# Side-chain swaps in an antibody Fv against a DUF433 protein

The target is a DUF433 domain-containing protein from Acidobacteriota: MVELSLTQTTPLVQEADGTVRIPGSRVTLDTLVGAFQKGATAEQIQDSFPSISLRQIYGAIAYYLEHEAEVEAYLKMRRAEAETIRHEIESQQDTSGFKARIRARRAKLIRSP

The starting Fv, numbered sequentially along its heavy (H:) and light (L:) chains, is: VH: QVQLQESGPGLVAPSQSLSITCTVSGFSLFFSIINWVRQPPGKGLEWLGMILFPGRTSYNSALKSRLSISKDNSKSQVFLKMNSLHTDDTARYYCARIGRSGFEYWGQGTTLTVSS VL: DIVLTQSPASLSASVGETVTITCRASGNIGIKLAWYQQKQGKSPQLLVYSASFLADGVPSRFSGSGSGTQYSLKINSLQPEDFGSYYCQHYYDDVYTFGGGTKLEIK

Here is the predicted structure of the unmutated complex.
């Protein structure tokens, strides 16, 4: 009979910018949960991210299942933050480029015989 | 609605210890980074420390030996403990969820006066 | 620890003027710098994050710029509600710091 450990270190760290990741990697909790929700196995996830271990993947999935409400709240806020940043970038770029293209097109039409 | 509210003793004698409580509502504390900031009367803002998942802390280097931050996720509360109070610790104390993408919330602050 | 040096410490200006406040970091913090406004007796409010992105609801007359160690907050066409104190703050690492502040007063 194998005696199981009563405690395990959670294979997740939170960086000062708020991002939750697998320690020693660039793999985020967002990525792992997303893949799991789409039906990927831990082995399939590891094939995509060979720098992280099956223990880390299974541990993060187990953690998600134990704290589903809290992780879903975190992911919701992450999506909202990402949407805000994307909107700000697109608003600045689209306006300046679009107006320049319209002015150039109008100038051509006025000069055409 | 997201809210943070600080509560503390108001008046404390020098050399004593205190605890200020930040009670949060409208969001999950579990993965939220909560910061403590103080402002002495008529002076600027001073960062004291923060608490991150799952309870990891970081402190202002000058104050580290006197500070302790902890939380209770089930009560939606974050605690600031400060030992060996001086009159210079008189300030308004804030808790804040500081966001890196514009999602930021501050409490109204609570005043701590350290006086004999 | 990274020290933020903010200048000027105080500034007088009239409504309609344009002002610039600077913040210098003692080490490279990339774009991980925020600007805050604080009105008398109120909690600080975020104006700019990631050096140049405006927080939600902040008027477009505010703009932030800079990277590395040099940063600026520019306020075009000052309005009466813009007078107060301004602070820069970095979140580059686990030890945050604030600049010393700039008090913007009506001339």
């Amino acid at each position: 009979m194998v005696e199981l450990s009563l405690t395990q270190t959670t294979p997740l760290v939170q960086e000062a910018d708020g991002t939750v990741r697998i320690p020693g990697s660039r793999v985020t909790l967002d990525t792992l949960v997303g893949a799991f929700q789409k039906g990927a196995t831990a082995e399939q996830i590891q094939d995509s991210f060979p720098s992280i271990s099956l223990r880390q993947i299974y541990g993060a999935i187990a953690y998600y299942l134990e704290h589903e409400a809290e992780v879903e709240a975190y992911l919701k806020m992450r999506r909202a933050e990402a949407e805000t940043i994307r909107h700000e970038i697109e608003s600045q770029q689209d306006t300046s480029g679009f107006k320049a293209r319209i002015r150039a097109r109008r100038a051509k039409l006025i000069r055409s015989p | 609605q997201v809210q943070l509210q600080e509560s503390g003793p108001g008046l404390v004698a020098p050399s004593q210890s205190l605890s200020i409580t930040c009670t949060v509502s409208g969001f999950s504390l579990f993965f939220s980074i909560i910061n403590w900031v103080r402002q002495p009367p008529g002076k600027g803002l001073e960062w004291l420390g923060m608490i991150l998942f799952p309870g990891r802390t970081s402190y202002n280097s000058a104050l580290k030996s006197r500070l302790s931050i902890s939380k209770d996720n089930s009560k939606s509360q974050v605690f600031l403990k400060m030992n060996s109070l001086h009159t210079d610790d008189t300030a308004r104390y804030y808790c804040a969820r500081i966001g890196r993408s514009g999602f930021e919330y501050w409490g109204q602050g609570t005043t701590l006066t350290v006086s004999s | 620890d990274i020290v933020l040096t903010q200048s000027p410490a105080s500034l007088s200006a009239s409504v309609g003027e344009t002002v610039t406040i600077t913040c210098r970091a003692s080490g490279n913090i990339g774009i991980k710098l925020a600007w805050y406004q604080q009105k008398q007796g109120k909690s600080p409010q975020l104006l700019v994050y990631s050096a140049s992105f405006l927080a939600d609801g902040v008027p477009s007359r505010f703009s932030g710029s800079g990277s590395g160690t040099q940063y600026s907050l520019k306020i075009n066409s000052l309005q009466p509600e813009d007078f107060g104190s301004y602070y820069c703050q970095h979140y580059y690492d686990d030890v945050y710091t604030f600049g010393g502040g700039t008090k913007l007063e009506i001339k």

All structures and outcomes here are computed, not measured, and real binding may differ.

(1) Swapping H:serine 28 to glycine and H:isoleucine 33 to alanine puts the candidate far behind the baseline, the best design so far, in the prediction. No reliable pose emerges. In CDR-H1, H:Ser28 only grazes target Glu70 (unprefixed residues are the target's), whereas H:Ile33 rests against Gln14 and Ala16, so the shortened isoleucine is the likelier cause.

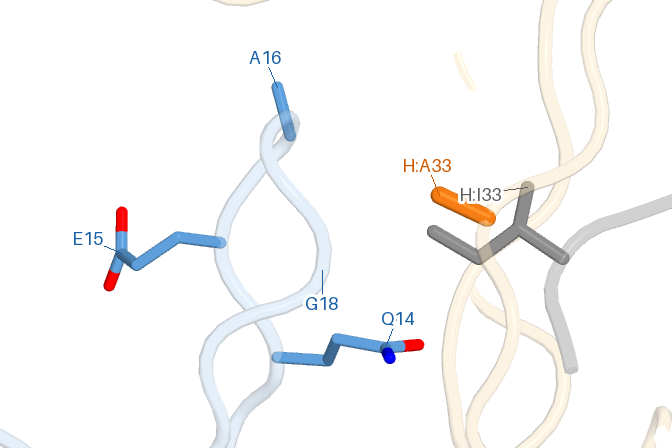
H:Isoleucine 33 to alanine near Gln14 and Ala16, with the old side chain gray, the new one orange and target residues blue. Dashes in these pictures mark polar contacts in a single prediction; the text follows the consensus of the predictions, so the two can differ.

(2) With H:serine 101 to glycine and H:phenylalanine 103 to leucine, binding is less likely by the model. These CDR-H3 positions originally cover a helical stretch, H:Ser101 at Glu81 and Ile85, and H:Phe103 at Met77, Ala80 and Glu81. Neither smaller replacement keeps a stable contact.

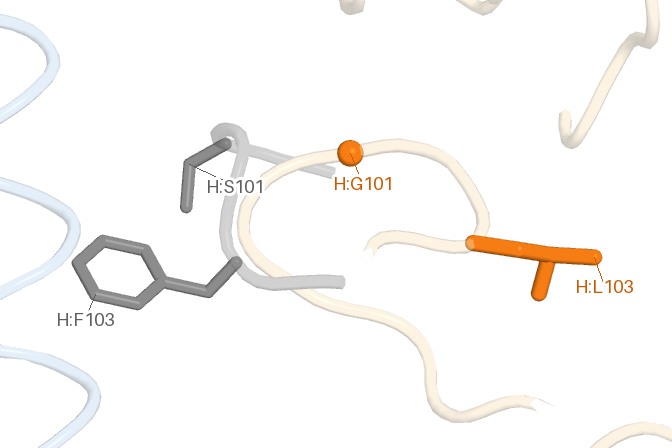
H:Phenylalanine 103 to leucine and H:serine 101 to glycine, the old binder overlaid on the new pose, with no target residue near enough to draw.

(3) The candidate carrying H:phenylalanine 30 to valine and H:glycine 99 to glutamine comes out behind in the prediction. H:Phe30 lies against Tyr63, His67 and Glu70; valine keeps only Glu70, and H:Gln99 merely brushes Glu81. L:Tyr91 gains Ala16, but L:Phe53 loses Ile85 and L:Tyr96 loses its hydrogen bond to the Ala16 backbone.

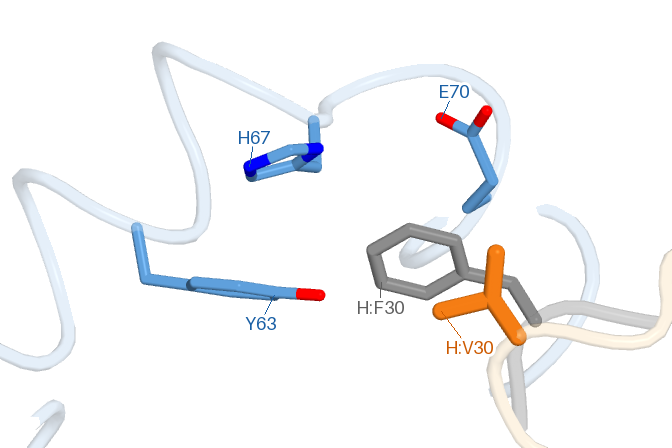
H:Phenylalanine 30 to valine beside Tyr63, His67 and Glu70.

(4) Together, H:phenylalanine 31 to tryptophan, H:arginine 56 to aspartate, H:phenylalanine 103 to arginine and L:tyrosine 49 to methionine make binding far less likely by the model, which finds no dependable pose. Tryptophan may overfill the site of H:Phe31 among Val20, Tyr63, Glu70, Val71 and Tyr74. The swaps also remove H:Phe103's ring and the arginine that hydrogen-bonds to the Gln14 backbone, so the cause is unresolved.

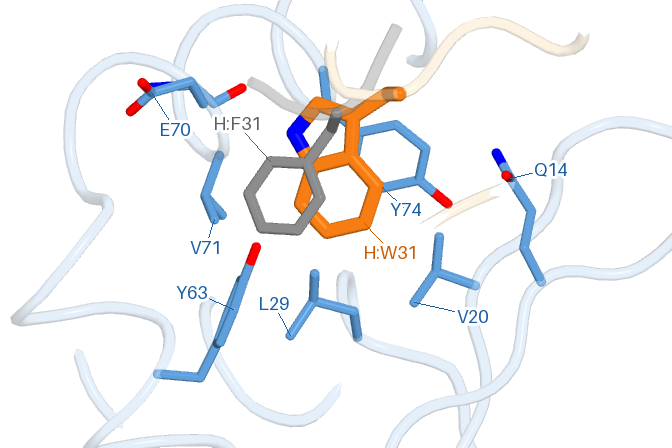
H:Phenylalanine 31 to tryptophan among Val20, Tyr63, Val71 and Tyr74.

(5) Changing H:phenylalanine 31 to tyrosine and H:phenylalanine 53 to tyrosine leaves the candidate far behind in the prediction. It has no trustworthy pose. In the baseline, CDR-H2's H:Phe53 sits against Leu12, Gln14 and Tyr63, and both phenylalanines make backbone hydrogen bonds to Gln14. At least one site probably lacks room or a partner for a hydroxyl.

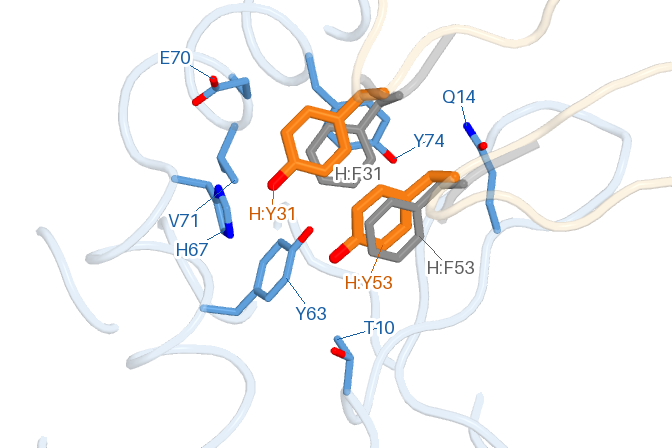
H:Phenylalanine 31 to tyrosine and H:phenylalanine 53 to tyrosine, overlaid on the baseline pose near Gln14, Tyr63 and Tyr74.

(6) The model rates binding less likely after H:phenylalanine 30 to valine and H:serine 101 to glycine. Valine again retains only Glu70, glycine lets go of the helix, and the pose moves. Framework residue L:Tyr49 gains a hydrogen bond to Glu88, but the light chain's Ile85 contact and Ala16 hydrogen bond disappear as in candidate 3.

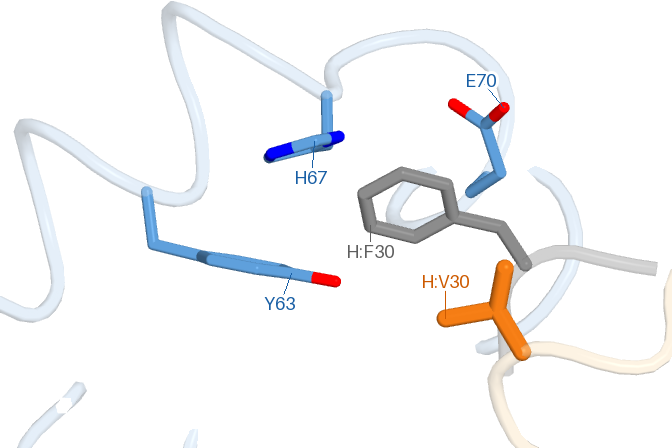
H:Phenylalanine 30 to valine with Tyr63, His67 and Glu70.

(7) L:Phenylalanine 53 to threonine with L:tyrosine 96 to tryptophan falls far behind in the prediction. In CDR-L2, phenylalanine covers Ile85, Glu88 and Ile89, while small, polar threonine hardly reaches Glu88. In CDR-L3, tryptophan touches Ala16 without tyrosine's hydrogen bond to its backbone. Either loss could matter.

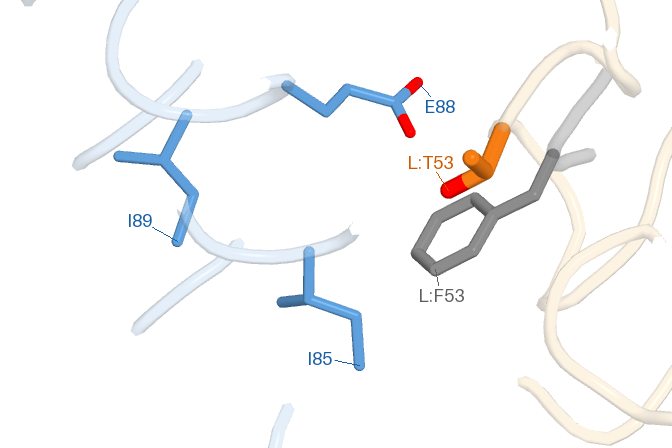
L:Phenylalanine 53 to threonine facing Ile85, Glu88 and Ile89.

(8) A candidate combining H:isoleucine 33 to methionine, H:leucine 52 to isoleucine, H:serine 101 to asparagine and L:tyrosine 49 to tryptophan is less likely to bind, by the model. H:Met33 trades Gln14 and Ala16 for Asp17 and Gly18, and H:Ile52 stays on Gln14. H:Asn101 keeps Glu81 but loses Ile85, which L:Trp49 now leans on. These exchanges do not clearly explain the decline.

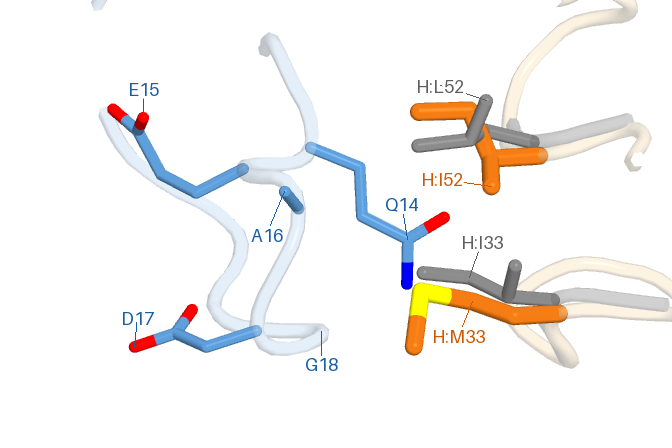
H:Isoleucine 33 to methionine and H:leucine 52 to isoleucine along Gln14 to Gly18.

(9) With H:arginine 100 to phenylalanine, H:serine 101 to alanine, L:phenylalanine 53 to leucine and L:tyrosine 96 to arginine, the candidate comes out ahead in the prediction and becomes the baseline. H:Phe100 gives up arginine's hydrogen bond to the Asp17 backbone and only skims Glu81, while H:Ala101 settles on Thr84. L:Arg96 preserves the Ala16 hydrogen bond. L:Leu53 keeps Glu88 and Ile89, and neighboring L:Leu54 gains a backbone hydrogen bond to Glu88. The smaller leucine may let this loop approach the helix, though no swap is isolated.

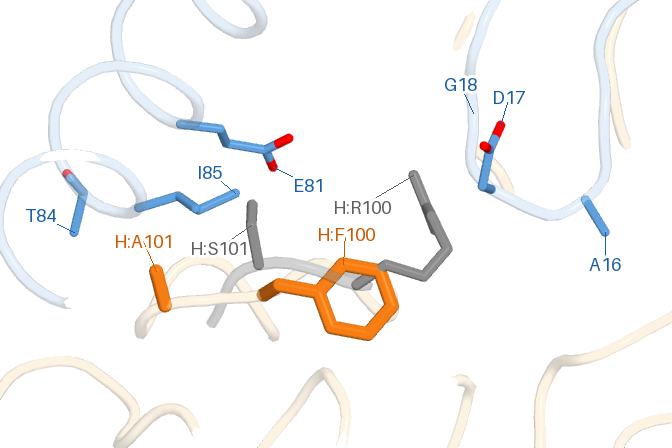
H:Arginine 100 to phenylalanine and H:serine 101 to alanine near Asp17, Glu81 and Thr84.

(10) Predicted binding becomes less likely with H:leucine 52 to lysine, H:alanine 101 to histidine, H:phenylalanine 103 to tryptophan and L:tyrosine 49 to leucine. The pose changes: H:Trp103 only grazes Thr84, H:His101 moves to Ile85, and L:Leu49 leaves it. H:Lys52 hydrogen-bonds to the Gln14 backbone and H:Phe100 reaches Met77, but the H:Arg56 and L:Leu54 hydrogen bonds vanish. L:Asp56 also nears Glu88, a potentially repulsive pairing.

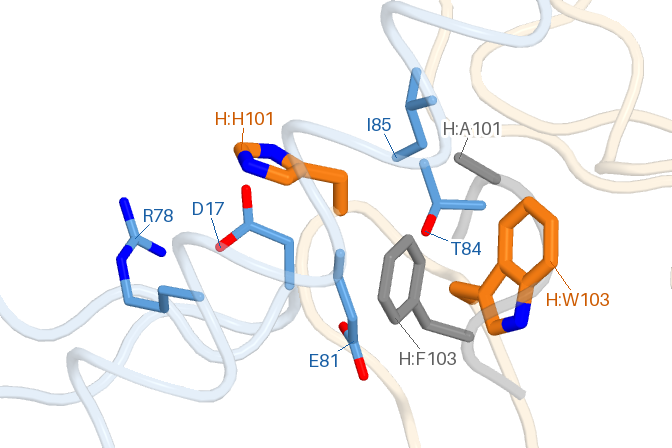
H:Phenylalanine 103 to tryptophan and H:alanine 101 to histidine near Glu81, Thr84 and Ile85, the old binder overlaid on the new pose.

(11) Swapping H:phenylalanine 30 to leucine, H:isoleucine 33 to phenylalanine, H:arginine 56 to serine and L:aspartate 94 to alanine sends the candidate far behind in the prediction. The model cannot place it with confidence. H:Ile33 and H:Arg56 both meet Gln14 in the baseline, and a rigid ring at H:33 may crowd that strand, but the swaps cannot be separated.

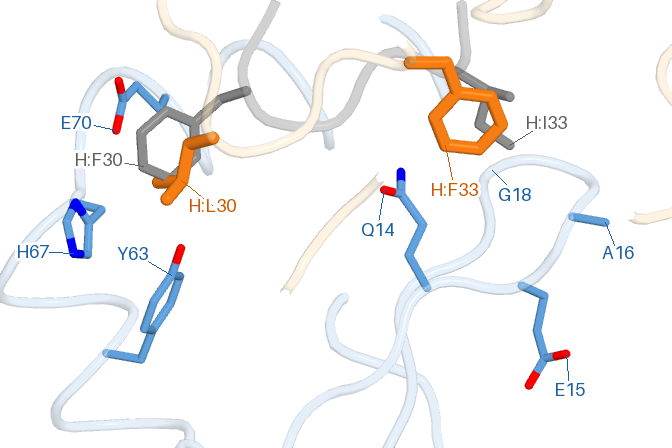
H:Isoleucine 33 to phenylalanine and H:phenylalanine 30 to leucine near Gln14, Ala16, Tyr63 and Glu70.

(12) By the model, H:isoleucine 33 to threonine plus H:phenylalanine 100 to histidine makes binding far less likely. Again no pose is reliable. Since H:Phe100 has little target contact to lose, suspicion falls on the smaller, more polar threonine beside Gln14 and Ala16.

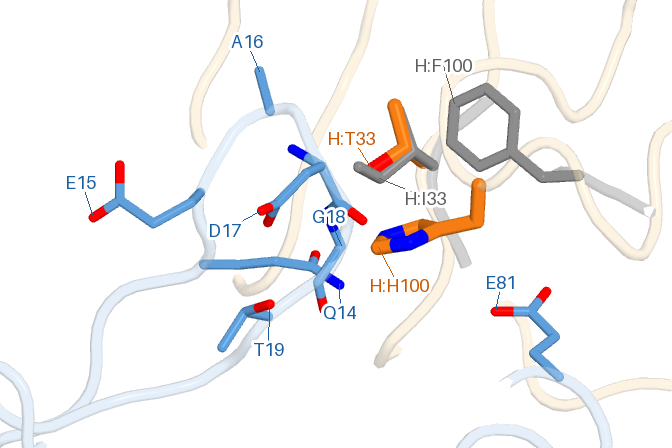
H:Phenylalanine 100 to histidine and H:isoleucine 33 to threonine, overlaid on the baseline pose near Gln14, Ala16 and Glu81.

(13) H:Phenylalanine 103 to methionine with L:aspartate 93 to glutamate comes out behind in the prediction. L:93 only brushes Ala16 either way, whereas methionine loses the ring's hold on Met77, Ala80, Glu81 and Thr84. This suggests that the helix suits a flat aromatic face better than a flexible hydrophobic chain.

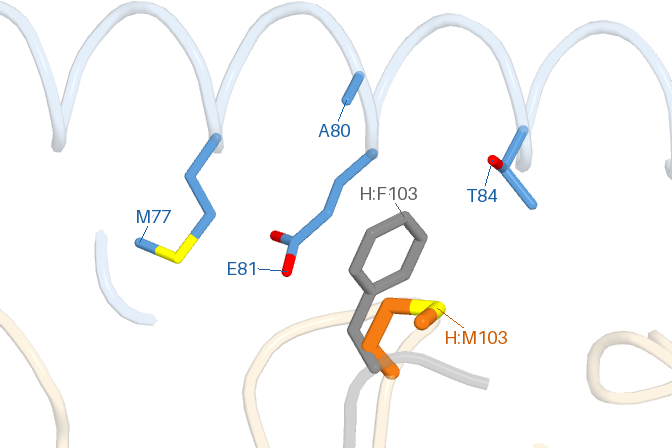
H:Phenylalanine 103 to methionine beside Met77, Ala80, Glu81 and Thr84.

(14) The candidate with H:phenylalanine 30 to threonine, H:phenylalanine 103 to leucine, L:leucine 53 to isoleucine and L:aspartate 93 to serine is far less likely to bind, by the model. H:Thr30 hydrogen-bonds to Glu70 and H:Phe100 gains Tyr74 and Met77, but H:Leu103 again disengages. L:Ile53 scarcely meets Glu88, and the backbone hydrogen bonds from L:Ser52 to Gln92 and L:Leu54 to Glu88 disappear. Loosening both loops along the helix probably outweighs the gains.

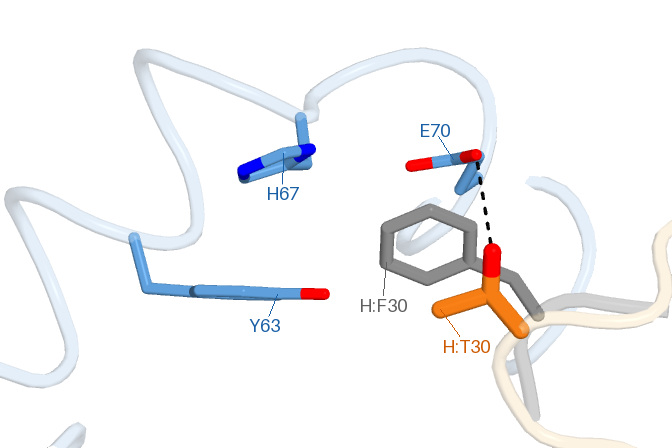
H:Phenylalanine 30 to threonine near Tyr63, His67 and Glu70.

(15) Pairing H:phenylalanine 30 to valine with L:aspartate 94 to phenylalanine puts the candidate ahead in the prediction, and both swaps enter the baseline. Where aspartate only grazes Ala16, L:Phe94 lies against Glu15 and Ala16, plausibly adding buried surface while removing a negative charge near an acidic segment. H:Val30 keeps only Glu70, H:Ile33 loses Ala16, and H:Arg56 loses its Gln14 hydrogen bond. Given candidates 3 and 6, valine may simply be tolerated.

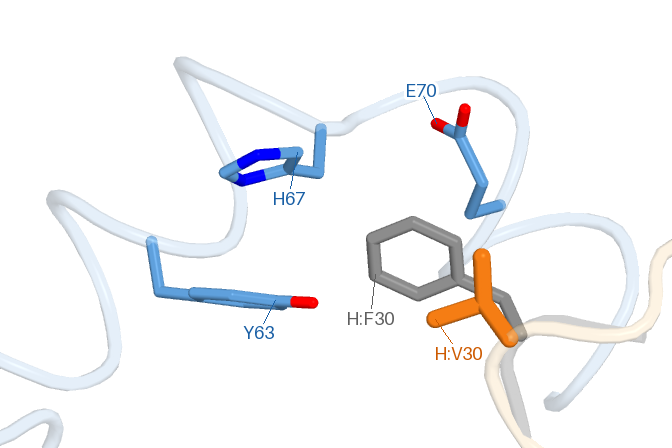
H:Phenylalanine 30 to valine next to Tyr63, His67 and Glu70.

(16) After H:leucine 52 to isoleucine and L:leucine 53 to tyrosine, the model considers binding less likely. Both positions keep their partners, Gln14 for H:52 and Glu88 and Ile89 for L:53. However, CDR-L2 loses its backbone hydrogen bonds to Gln92 and Glu88, perhaps because the larger ring holds the loop away.

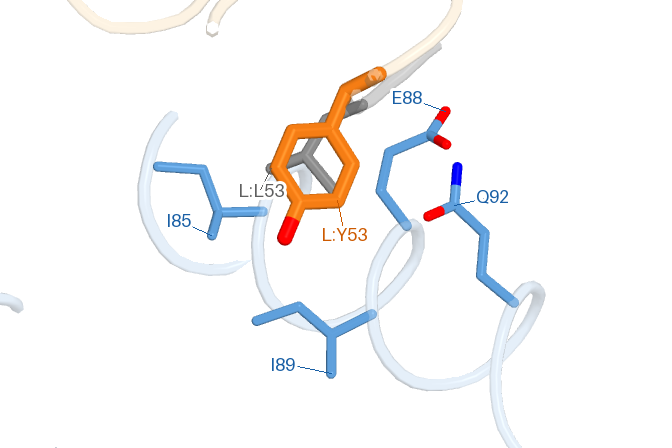
L:Leucine 53 to tyrosine beside Glu88, Ile89 and Gln92.

(17) H:Glycine 55 to aspartate with L:phenylalanine 94 to aspartate ends up behind in the prediction. H:55 has no stable target contact either way, and L:Asp94 gives up Glu15 and only brushes Ala16. H:Ile33 and H:Arg56 recover their earlier contacts, but H:Ala101 loses Thr84 and L:Tyr49 loses Ile85. The reversal supports a role for L:Phe94, although replacing the glycine could also strain CDR-H2.

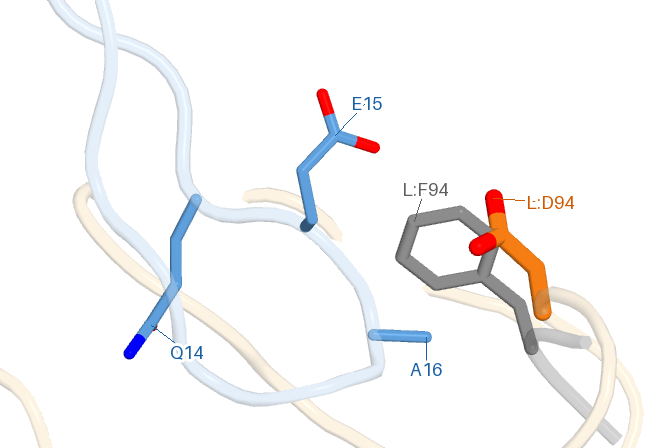
L:Phenylalanine 94 to aspartate near Gln14, Glu15 and Ala16.

Candidate 15 is the best overall, far ahead of the start in the prediction and with a confidently modelled interface. It carries H:Val30, H:Phe100, H:Ala101, L:Leu53, L:Phe94 and L:Arg96: VH: QVQLQESGPGLVAPSQSLSITCTVSGFSLVFSIINWVRQPPGKGLEWLGMILFPGRTSYNSALKSRLSISKDNSKSQVFLKMNSLHTDDTARYYCARIGFAGFEYWGQGTTLTVSS VL: DIVLTQSPASLSASVGETVTITCRASGNIGIKLAWYQQKQGKSPQLLVYSASLLADGVPSRFSGSGSGTQYSLKINSLQPEDFGSYYCQHYYDFVRTFGGGTKLEIK

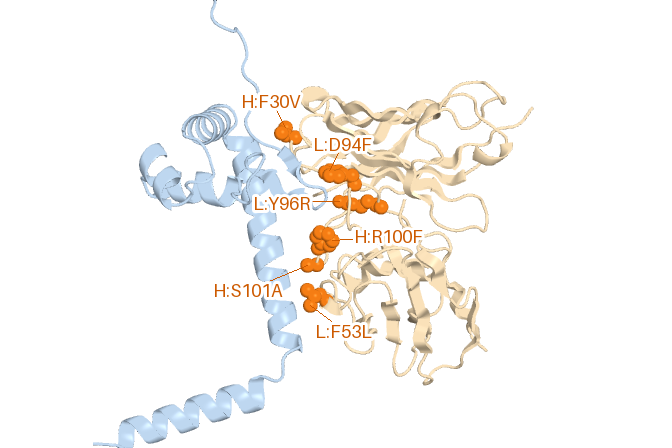
The final complex, with the target pale blue, the binder pale orange and side chains that differ from the start as orange spheres.

The predictions favor a binder that spans the Gln14 to Asp17 segment and the adjoining helices, though every inference rests on combined swaps. Plain phenylalanines suit H:31, among Val20, Tyr63, Val71 and Tyr74, and H:53, against Leu12 and Tyr63, with both making backbone hydrogen bonds to Gln14. Beside Gln14, the model favors keeping the aliphatic H:Ile33 and H:Leu52. Along the helix, it prefers phenylalanine at H:103, a small alanine at H:101, tyrosine at L:49, and leucine at L:53, where the flanking backbone bonds to Glu88 and Gln92. Around Glu15 to Asp17, it favors an aromatic at L:94, a hydrogen-bond donor at L:96 and the salt bridge from L:Lys32 to Asp17.

The predictions argue against enlarging or hydroxylating the H:31 and H:53 pair, replacing H:Ile33 or H:Phe103, dropping to glycine at H:101, and placing aspartate at L:94.